An arginine stands on a strand of the target, a DUF4390 domain-containing protein from Cyanophyceae, placing a positive charge beside a stretch of largely hydrophobic surface. A 63-residue minibinder lays two helices across these strands and their neighbouring loops. Every complex described here is modelled, and every binding outcome is a prediction rather than a measurement.

Target sequence: MLTRYRQPVSLSLISTDLPLRYVVQTVATLEQKDRESFHLLITEPSLASPSLLWLEISPYRVIMTRQAENQVCYRHFWERGVYGISRYWLGNGFFQGSENILQLRNFTRQLTLVNRPLPQQLQVEYELWSQVQLGRYVLKLEIHY

Starting binder: SIIAELRQELKDIKADVIKKLSMLDKAEKAGDKKRAYALKKAIVDLLNRQEIVFRELAEEVEK

Computed backbone of the complex, before any changes:
Amino acid sequence: MLTRYRQPVSLSLISTDLPLRYVVQTVATLEQKDRESFHLLITEPSLASPSLLWLEISPYRVIMTRQAENQVCYRHFWERGVYGISRYWLGNGFFQGSENILQLRNFTRQLTLVNRPLPQQLQVEYELWSQVQLGRYVLKLEIHY
Amino acid sequence: SIIAELRQELKDIKADVIKKLSMLDKAEKAGDKKRAYALKKAIVDLLNRQEIVFRELAEEVEK
């Protein structure tokens, strides 16, 4: 049996070396998947095609997916202490197959999860890479009970 | 059409990101720190703009 419930959250993405800052406070849908992992859905309302931000969170790995309708705009795979993939669907998005994918790498410097007995805080510190570093970022999620 | 214009904008963003990634590599090799910084910001801004255009396209297709 899985329980889904609504919780106020604060999400921020801040670059430490570029002037880039995203902060949102909203109500998200939290779904506990097992003792150590949960999914979080943030929905930006729209009449026709709501924008969704999915976070699949576990102690060692976080996947963040942005999508509109059933089509993925970008996806980050963060895994503690290793290089991962950051994938962007460019061009016309959802009809054009793999030729419209820009694949970058990321490096997850830290992944810290406070989730006892309930999910409370996530922090992911990562670098985005092409052949050169495209900035350094800190993603913070706080869930408010 | 609006859909054709949005599809063209996504293609233009893709081309611009690819071009700027090449320019960034050259700027880094030349040690041009100001140019490299500006290119990094521009690339990330384009990736963020791509998300916006992508959502607009999805909305138009749904009509």
């Amino acid at each position: 049996m899985l329980t889904r419930y609504r919780q106020p959250v604060s999400l921020s993405l801040i670059s430490t070396d570029l002037p880039l800052r995203y902060v949102v406070q909203t109500v998200a849908t939290l779904e506990q998947k097992d003792r150590e992992s949960f999914h979080l859905l943030i929905t930006e309302p729209s009449l026709a095609s709501p924008s969704l931000l999915w976070l699949e969170i576990s102690p060692y790995r976080v996947i963040m997916t942005r999508q509109a309708e059933n089509q993925v705009c970008y996806r980050h795979f963060w895994e503690r202490g290793v290089y991962g993939i950051s994938r962007y669907w460019l061009g016309n998005g959802f009809f054009q197959g793999s030729e419209n994918i820009l694949q970058l790498r990321n490096f997850t410097r830290q992944l810290t999860l406070v989730n006892r007995p309930l999910p409370q805080q996530l922090q992911v510190e990562y670098e985005l890479w092409s052949q050169v570093q495209l900035g350094r970022y800190v993603l913070k999620l706080e869930i408010h009970y | 059409s609006i859909i054709a214009e949005l599809r063209q904008e996504l293609k233009d963003i893709k081309a611009d990101v690819i071009k700027k990634l090449s320019m960034l590599d050259k700027a880094e090799k030349a040690g041009d720190k100001k140019r490299a910084y500006a290119l990094k910001k521009a690339i990330v801004d384009l990736l963020n703009r791509q998300e916006i255009v992508f959502r607009e396209l999805a909305e138009e297709v749904e009509k």

That arginine is target Arg66. The starting binder serves as the current lead until a variant outranks it. Replacements are always in the binder, and their contact partners belong to the target.

## Round 1: F54E+E59K

On helix 2, Phe54 rests against target Gln71, Val72, Cys73 and Phe94, while Glu59 touches Ser49. Predicted binding is reduced. No reliable pose emerges, but a carboxylate probably suits the ring's partly hydrophobic site poorly.

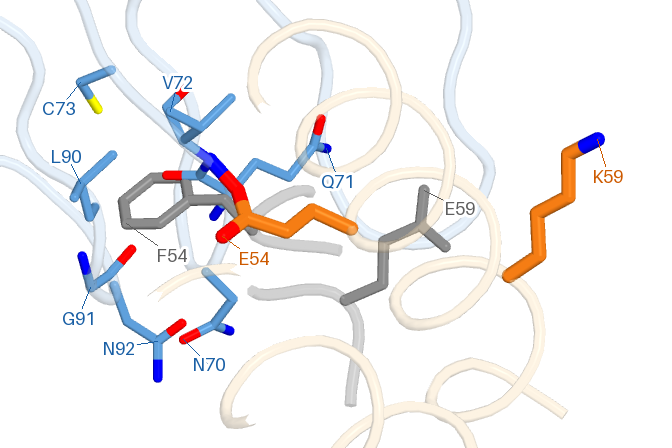
F54E+E59K near target Gln71, Val72 and Cys73, with old side chains gray, new ones orange and target residues blue. Each close-up shows one of several predicted models, with close polar atoms joined by dashes; the text counts only contacts that most of the models share.

## Round 2: L24F+E62R

Leu24 on helix 1 meets target Val132, and Glu62 on helix 2 lies against the like-charged Glu69. The variant scores below the current lead. Its placement is uncertain; the bulkier ring may cost more than the charge reversal offers.

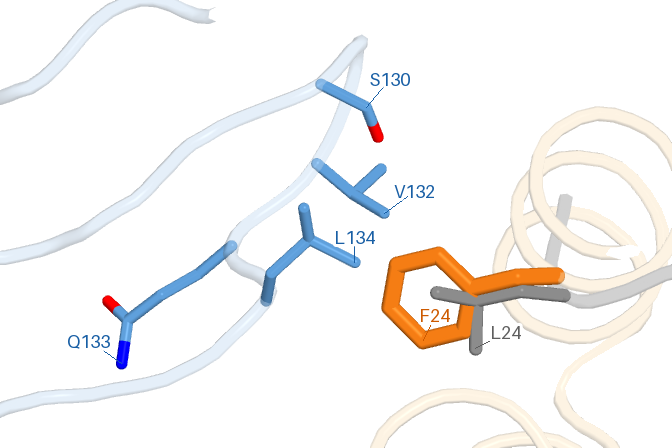
L24F beside target Val132 and Leu134.

## Round 3: L47E+E59S

Midway along helix 2, Leu47 leans on target Tyr88; farther on, Glu59 meets Ser49. Predicted binding is far weaker. The model settles on no arrangement, though burying a charge against the aromatic ring is a plausible cause.

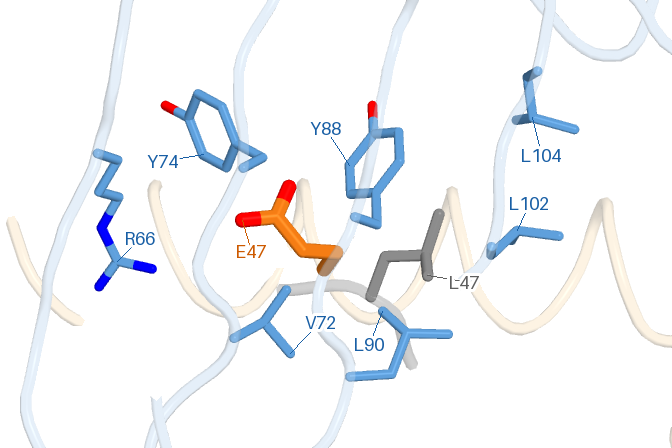
L47E near target Tyr88, Leu90 and Leu102.

## Round 4: L10H+D25L

On helix 1, Leu10 covers target Gly91 and Asn92, whereas Asp25 only grazes Gln131 and Val132. This pair comes out far behind in the prediction. The new contacts are unresolved, but polar histidine may fit the loop less well than leucine.

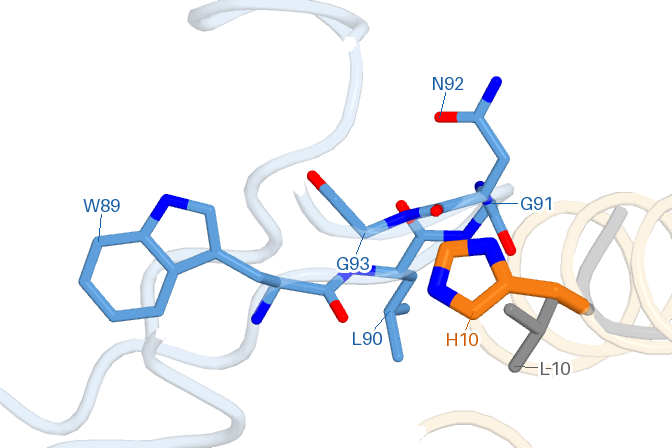
L10H overlaid on the earlier pose, by target Gly91 and Asn92.

## Round 5: D45L+L47A

Asp45 on helix 2 has no consistent partner, while Leu47 contacts target Tyr88. By the model, the variant is much less likely to bind. It lacks a dependable pose, perhaps because alanine is too short to reach the tyrosine.

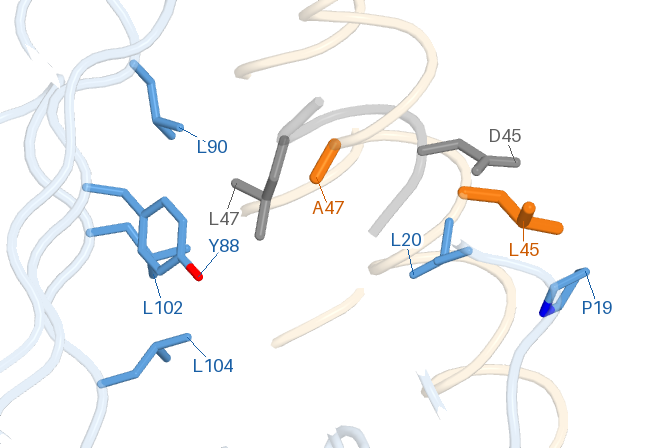
D45L+L47A with target Pro19, Leu20 and Tyr88.

## Round 6: Y37K+Q50Y

In helix 2, Tyr37 lies on target Leu18 and Pro19, and Gln50 touches Leu90 while hydrogen-bonding to the Trp89 backbone. Predicted binding is greatly reduced. No trustworthy structure shows why; losing either the aromatic packing or the amide's hydrogen bond could matter.

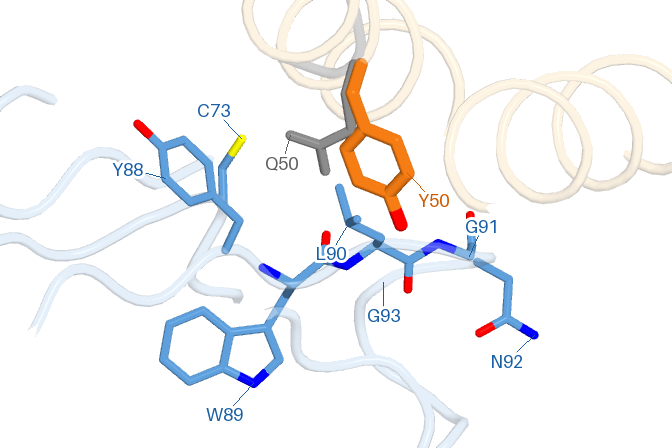
Q50Y overlaid on the earlier pose, near target Trp89 and Leu90.

## Round 7: K14S+F54E

Lys14 on helix 1 runs along target Leu90 and Gly91 and hydrogen-bonds to Asn100; Phe54 covers the Cys73 patch. The result scores far below the current lead, with no settled pose. Both F54E variants trail, which suggests, without isolating it, a penalty for charge there.

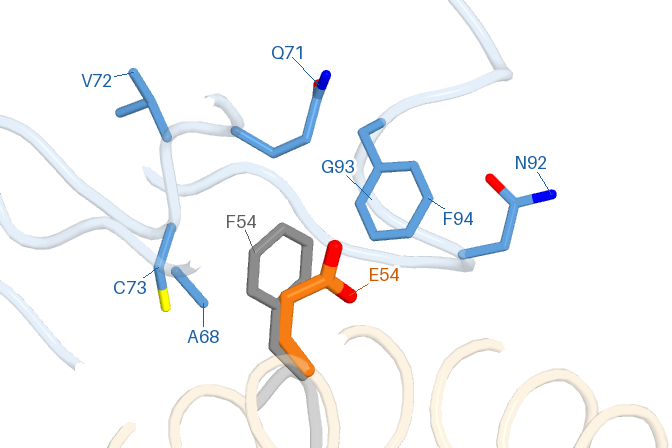
F54E overlaid on the earlier pose, by target Cys73 and Phe94.

## Round 8: K14E+A58D

Lys14 contacts target Leu90, Gly91 and Asn100, while Ala58 on helix 2 brushes Ser49, Ala68 and Phe94. Predicted binding is much weaker. The geometry is undetermined, but glutamate cannot donate lysine's hydrogen bond, and aspartate may sit badly beside Phe94.

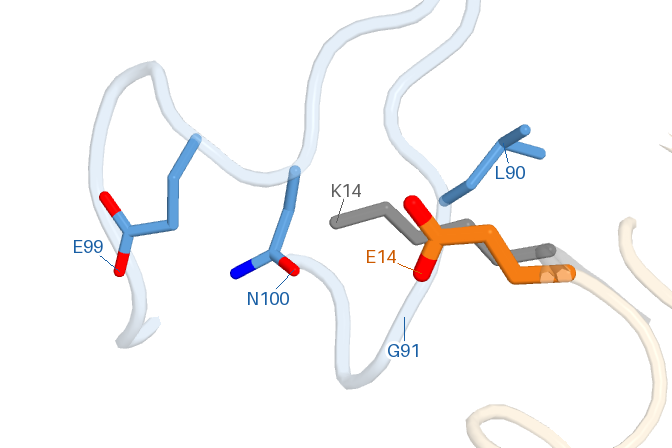
K14E overlaid on the earlier pose, near target Glu99 and Asn100.

## Round 9: F54M+R55E

Phe54 occupies the Cys73 patch. Its neighbour Arg55 forms a salt bridge with target Glu44 and a hydrogen bond with Ser51, but sits close to the positive Arg66. The variant comes out ahead in the prediction and becomes the current lead.

Glu55 now pairs with Arg66 and still touches Ser51. Met54 keeps Gln71 and Cys73, while binder Leu57 and Val61 take up contact with target Phe94. Turning repulsion into attraction is the likely benefit, though neither replacement is tested alone.

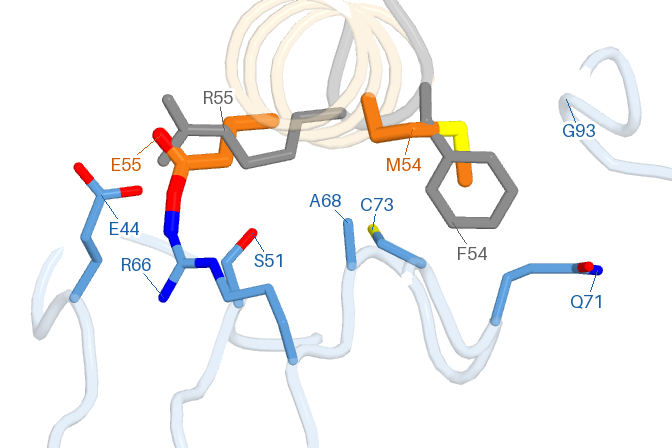
F54M+R55E with target Glu44, Ser51, Arg66 and Cys73.

## Round 10: L21E+M54I

Leu21 on helix 1 nestles against target Leu102 and Leu134, and Met54 meets Gln71 and Cys73. The model finds binding far less likely and cannot place the binder reliably. A charge between leucines could be responsible, as could isoleucine's branching near the helix backbone.

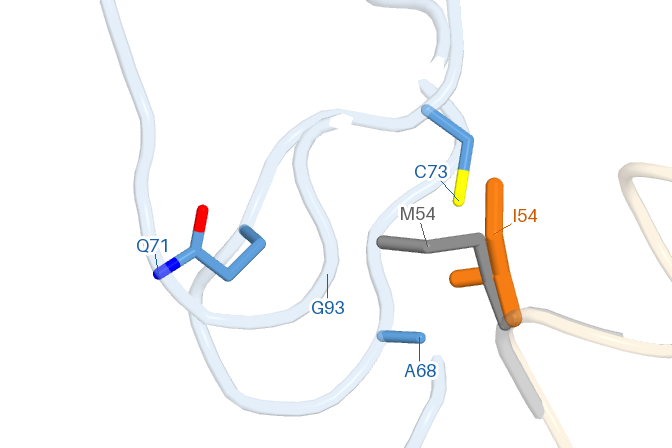
M54I overlaid on the earlier pose, by target Gln71 and Cys73.

## Round 11: E59I+E62A

In the current lead, Glu59 only skims the target's Leu47, and Glu62 remains near target Glu69. Predicted binding is improved, and both replacements carry forward.

Ile59 settles against Ala48 and Ser49, Ala62 has no stable partner, and binder Met54 gains contact with Gly93. Added nonpolar packing and relief of charge repulsion may both contribute.

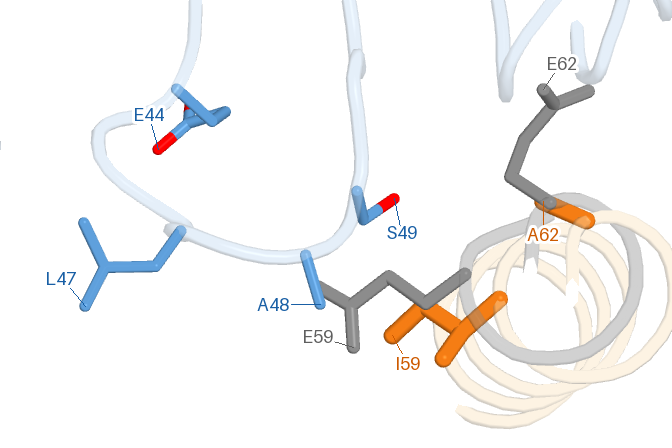
E59I+E62A with target Leu47, Ala48 and Ser49.

## Round 12: M54D+I59W

Met54 now touches target Cys73 and Gly93, with Ile59 against Ala48 and Ser49. This variant falls far behind in the prediction. No convincing pose forms; aspartate is costly to strip of water, and tryptophan may crowd the loop.

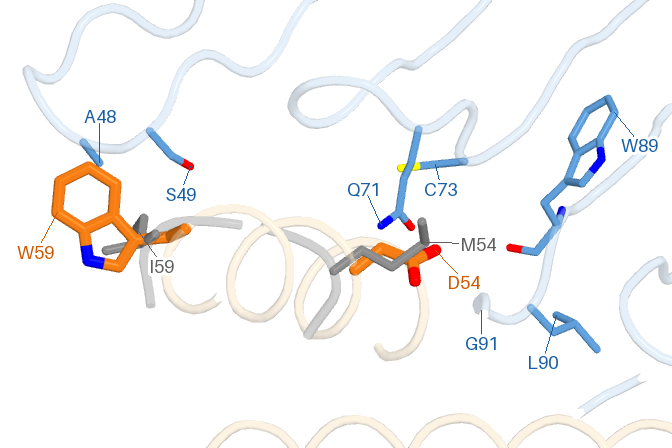
M54D+I59W near target Ala48, Ser49 and Cys73.

## Round 13: K11L+M54F

Lys11 on helix 1 scarcely reaches target Gly91, while Met54 sits on Cys73 and Gly93. Predicted binding is much stronger, making this the current lead.

The restored Phe54 spreads across Arg66, Gln67, Ala68, Gln71, Val72, Cys73 and Phe94, whereas Leu11 merely brushes Gly91 and Ser98. Binder Arg7 gains packing and a hydrogen bond at the Gly93 backbone. Binder Lys14 trades hydrogen bonds with Glu99 and Asn100 for one to the Ser98 backbone, and binder Glu55 loses one to Ser51. The ring's broad fit is an appealing explanation, but K11L may share the credit.

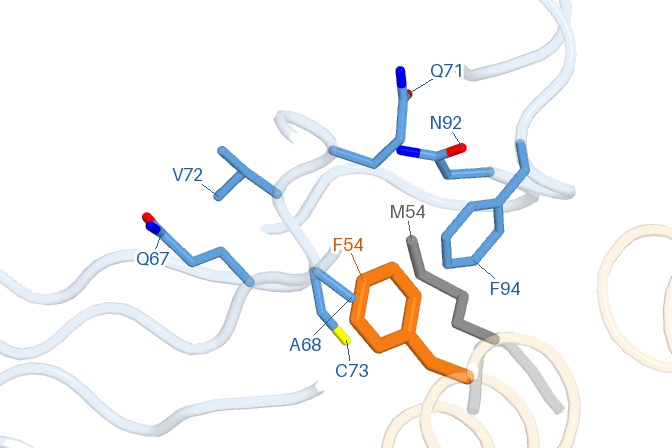
M54F among target Ala68, Gln71, Cys73 and Phe94.

## Round 14: D25N+Q50Y

Asp25 lightly touches target Gln131 and Val132; Gln50 contacts Cys73 and Leu90 and hydrogen-bonds to the Trp89 backbone. The pair scores far below the current lead, without a credible pose. As in round 6, tyrosine may be too bulky to reproduce glutamine's bond.

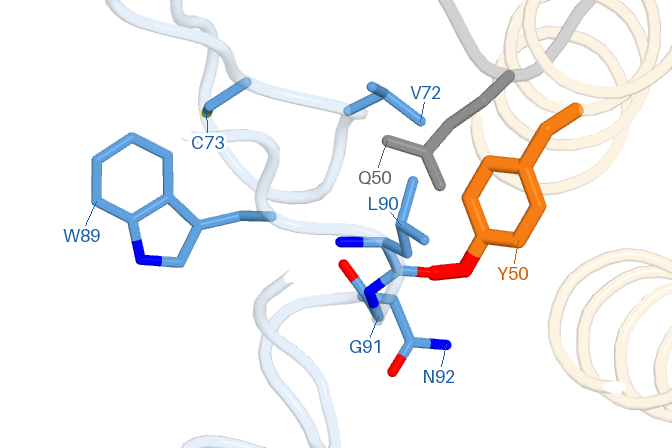
Q50Y beside target Cys73, Trp89 and Leu90.

## Round 15: L10I+K14I

Leu10 rests on target Gly91, and Lys14 spans Leu90, Gly91 and Asn100 while bonding to the Ser98 backbone. Predicted binding is sharply reduced. The pose is uncertain, but isoleucine lacks lysine's reach and polar tip, and its branching may disturb helix 1.

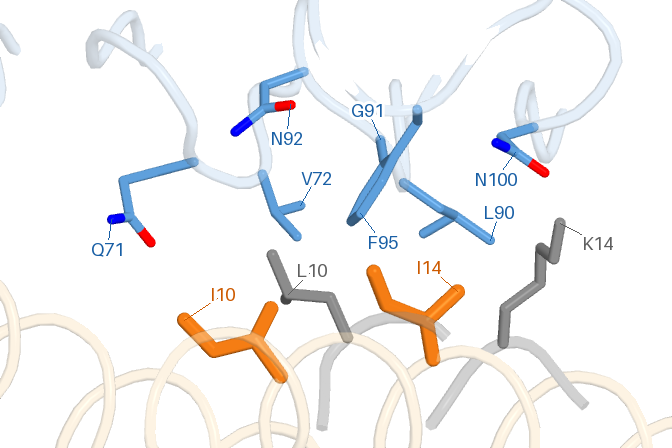
L10I+K14I near target Leu90, Gly91 and Asn100.

## Round 16: E51F+A62N

Glu51 on helix 2 forms a salt bridge with target Arg66 and a hydrogen bond with Tyr74; Ala62 now touches target Pro50. The variant is far less likely to bind, by the model.

Phe51 lies against Tyr22 and Arg66, and Asn62 against Ser49. Binder Phe54 loses Arg66 and Val72, and binder Lys14 loses its Ser98 bond. The new packing probably cannot repay the lost polar interactions.

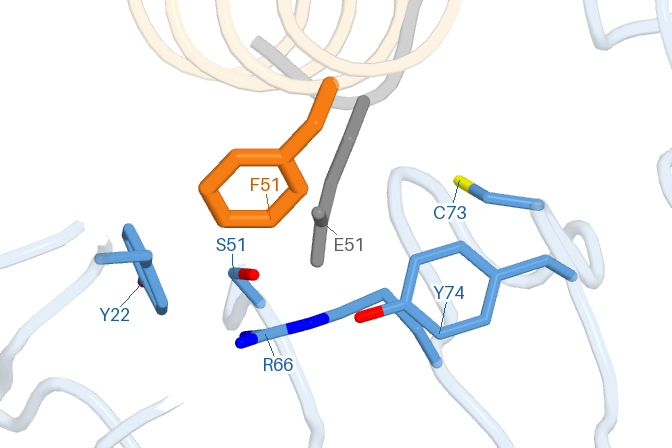
E51F with target Tyr22, Arg66 and Tyr74.

## Round 17: L11Q+K40H

Leu11 grazes target Gly91 and Ser98, while Lys40 on helix 2 hydrogen-bonds to the Gln133 backbone. The prediction puts this pair far behind. The binder adopts a different pose, with Gln11 bonding to the Gly91 backbone and His40 against Tyr5. Losing lysine's long reach may release an anchor.

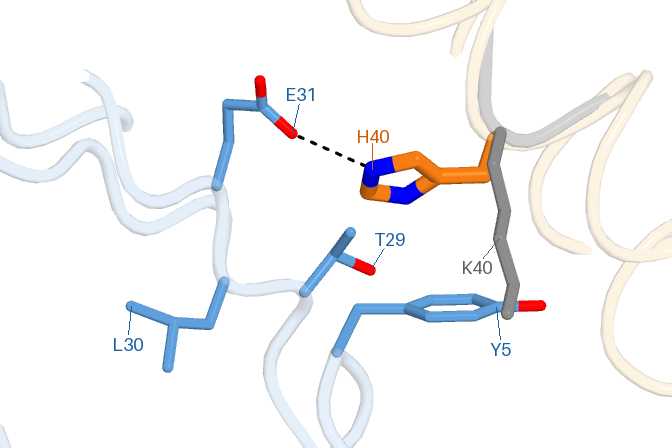
K40H near target Tyr5, with the old binder laid onto the new pose.

## Round 18: L11Y+Q50V

Leu11 sits loosely by target Gly91 and Ser98, and Gln50 holds the Trp89 backbone beside Cys73 and Leu90. Predicted binding is far weaker.

The pose shifts, leaving Tyr11 on Gly91 and Val50 on Leu90 alone. Binder Arg7 leaves Gly93 for Asn92 and a salt bridge with Glu69, binder Gln8 bonds to Asn92, and binder Leu10 loses Gly91. Valine's inability to make the Trp89 hydrogen bond may underlie the slippage.

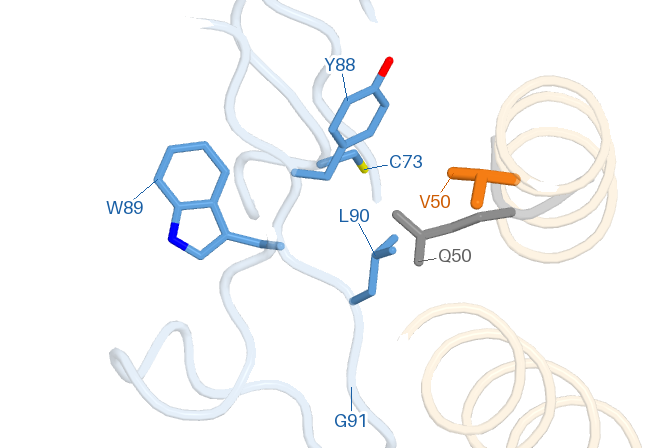
Q50V beside target Cys73, Trp89 and Leu90.

## What the target wants

The best design overall comes from round 13. It carries K11L+R55E+E59I+E62A, scores far above the start and has a confidently modelled interface.

Final binder: SIIAELRQELLDIKADVIKKLSMLDKAEKAGDKKRAYALKKAIVDLLNRQEIVFEELAIEVAK

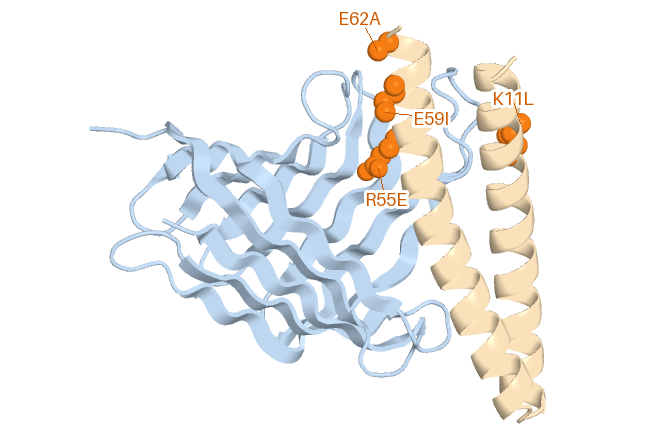
The final complex, with the target pale blue, the binder pale orange and side chains that differ from the start as orange spheres.

Because the replacements come in pairs, preferences at single positions remain inferences. The predictions favor a binder with a hydrophobic face: Phe54 on the target's Cys73 patch, Leu47 on Tyr88, and Leu21 against Leu102 and Leu134. Binder Leu10, Leu24, Tyr37 and Ile59 extend that packing onto the target's loops.

They also favor glutamates at binder positions 51 and 55 to meet target Arg66, and a small neutral residue at binder position 62. Long hydrogen-bond donors, namely binder Arg7, Lys14, Lys40 and Gln50, appear to suit the target's exposed backbone.

The predictions argue against acidic side chains at binder positions 14, 21, 47 and 54, against shortening Leu47, and against giving up the polar contacts of Lys14, Lys40, Gln50 or Glu51 for packing alone.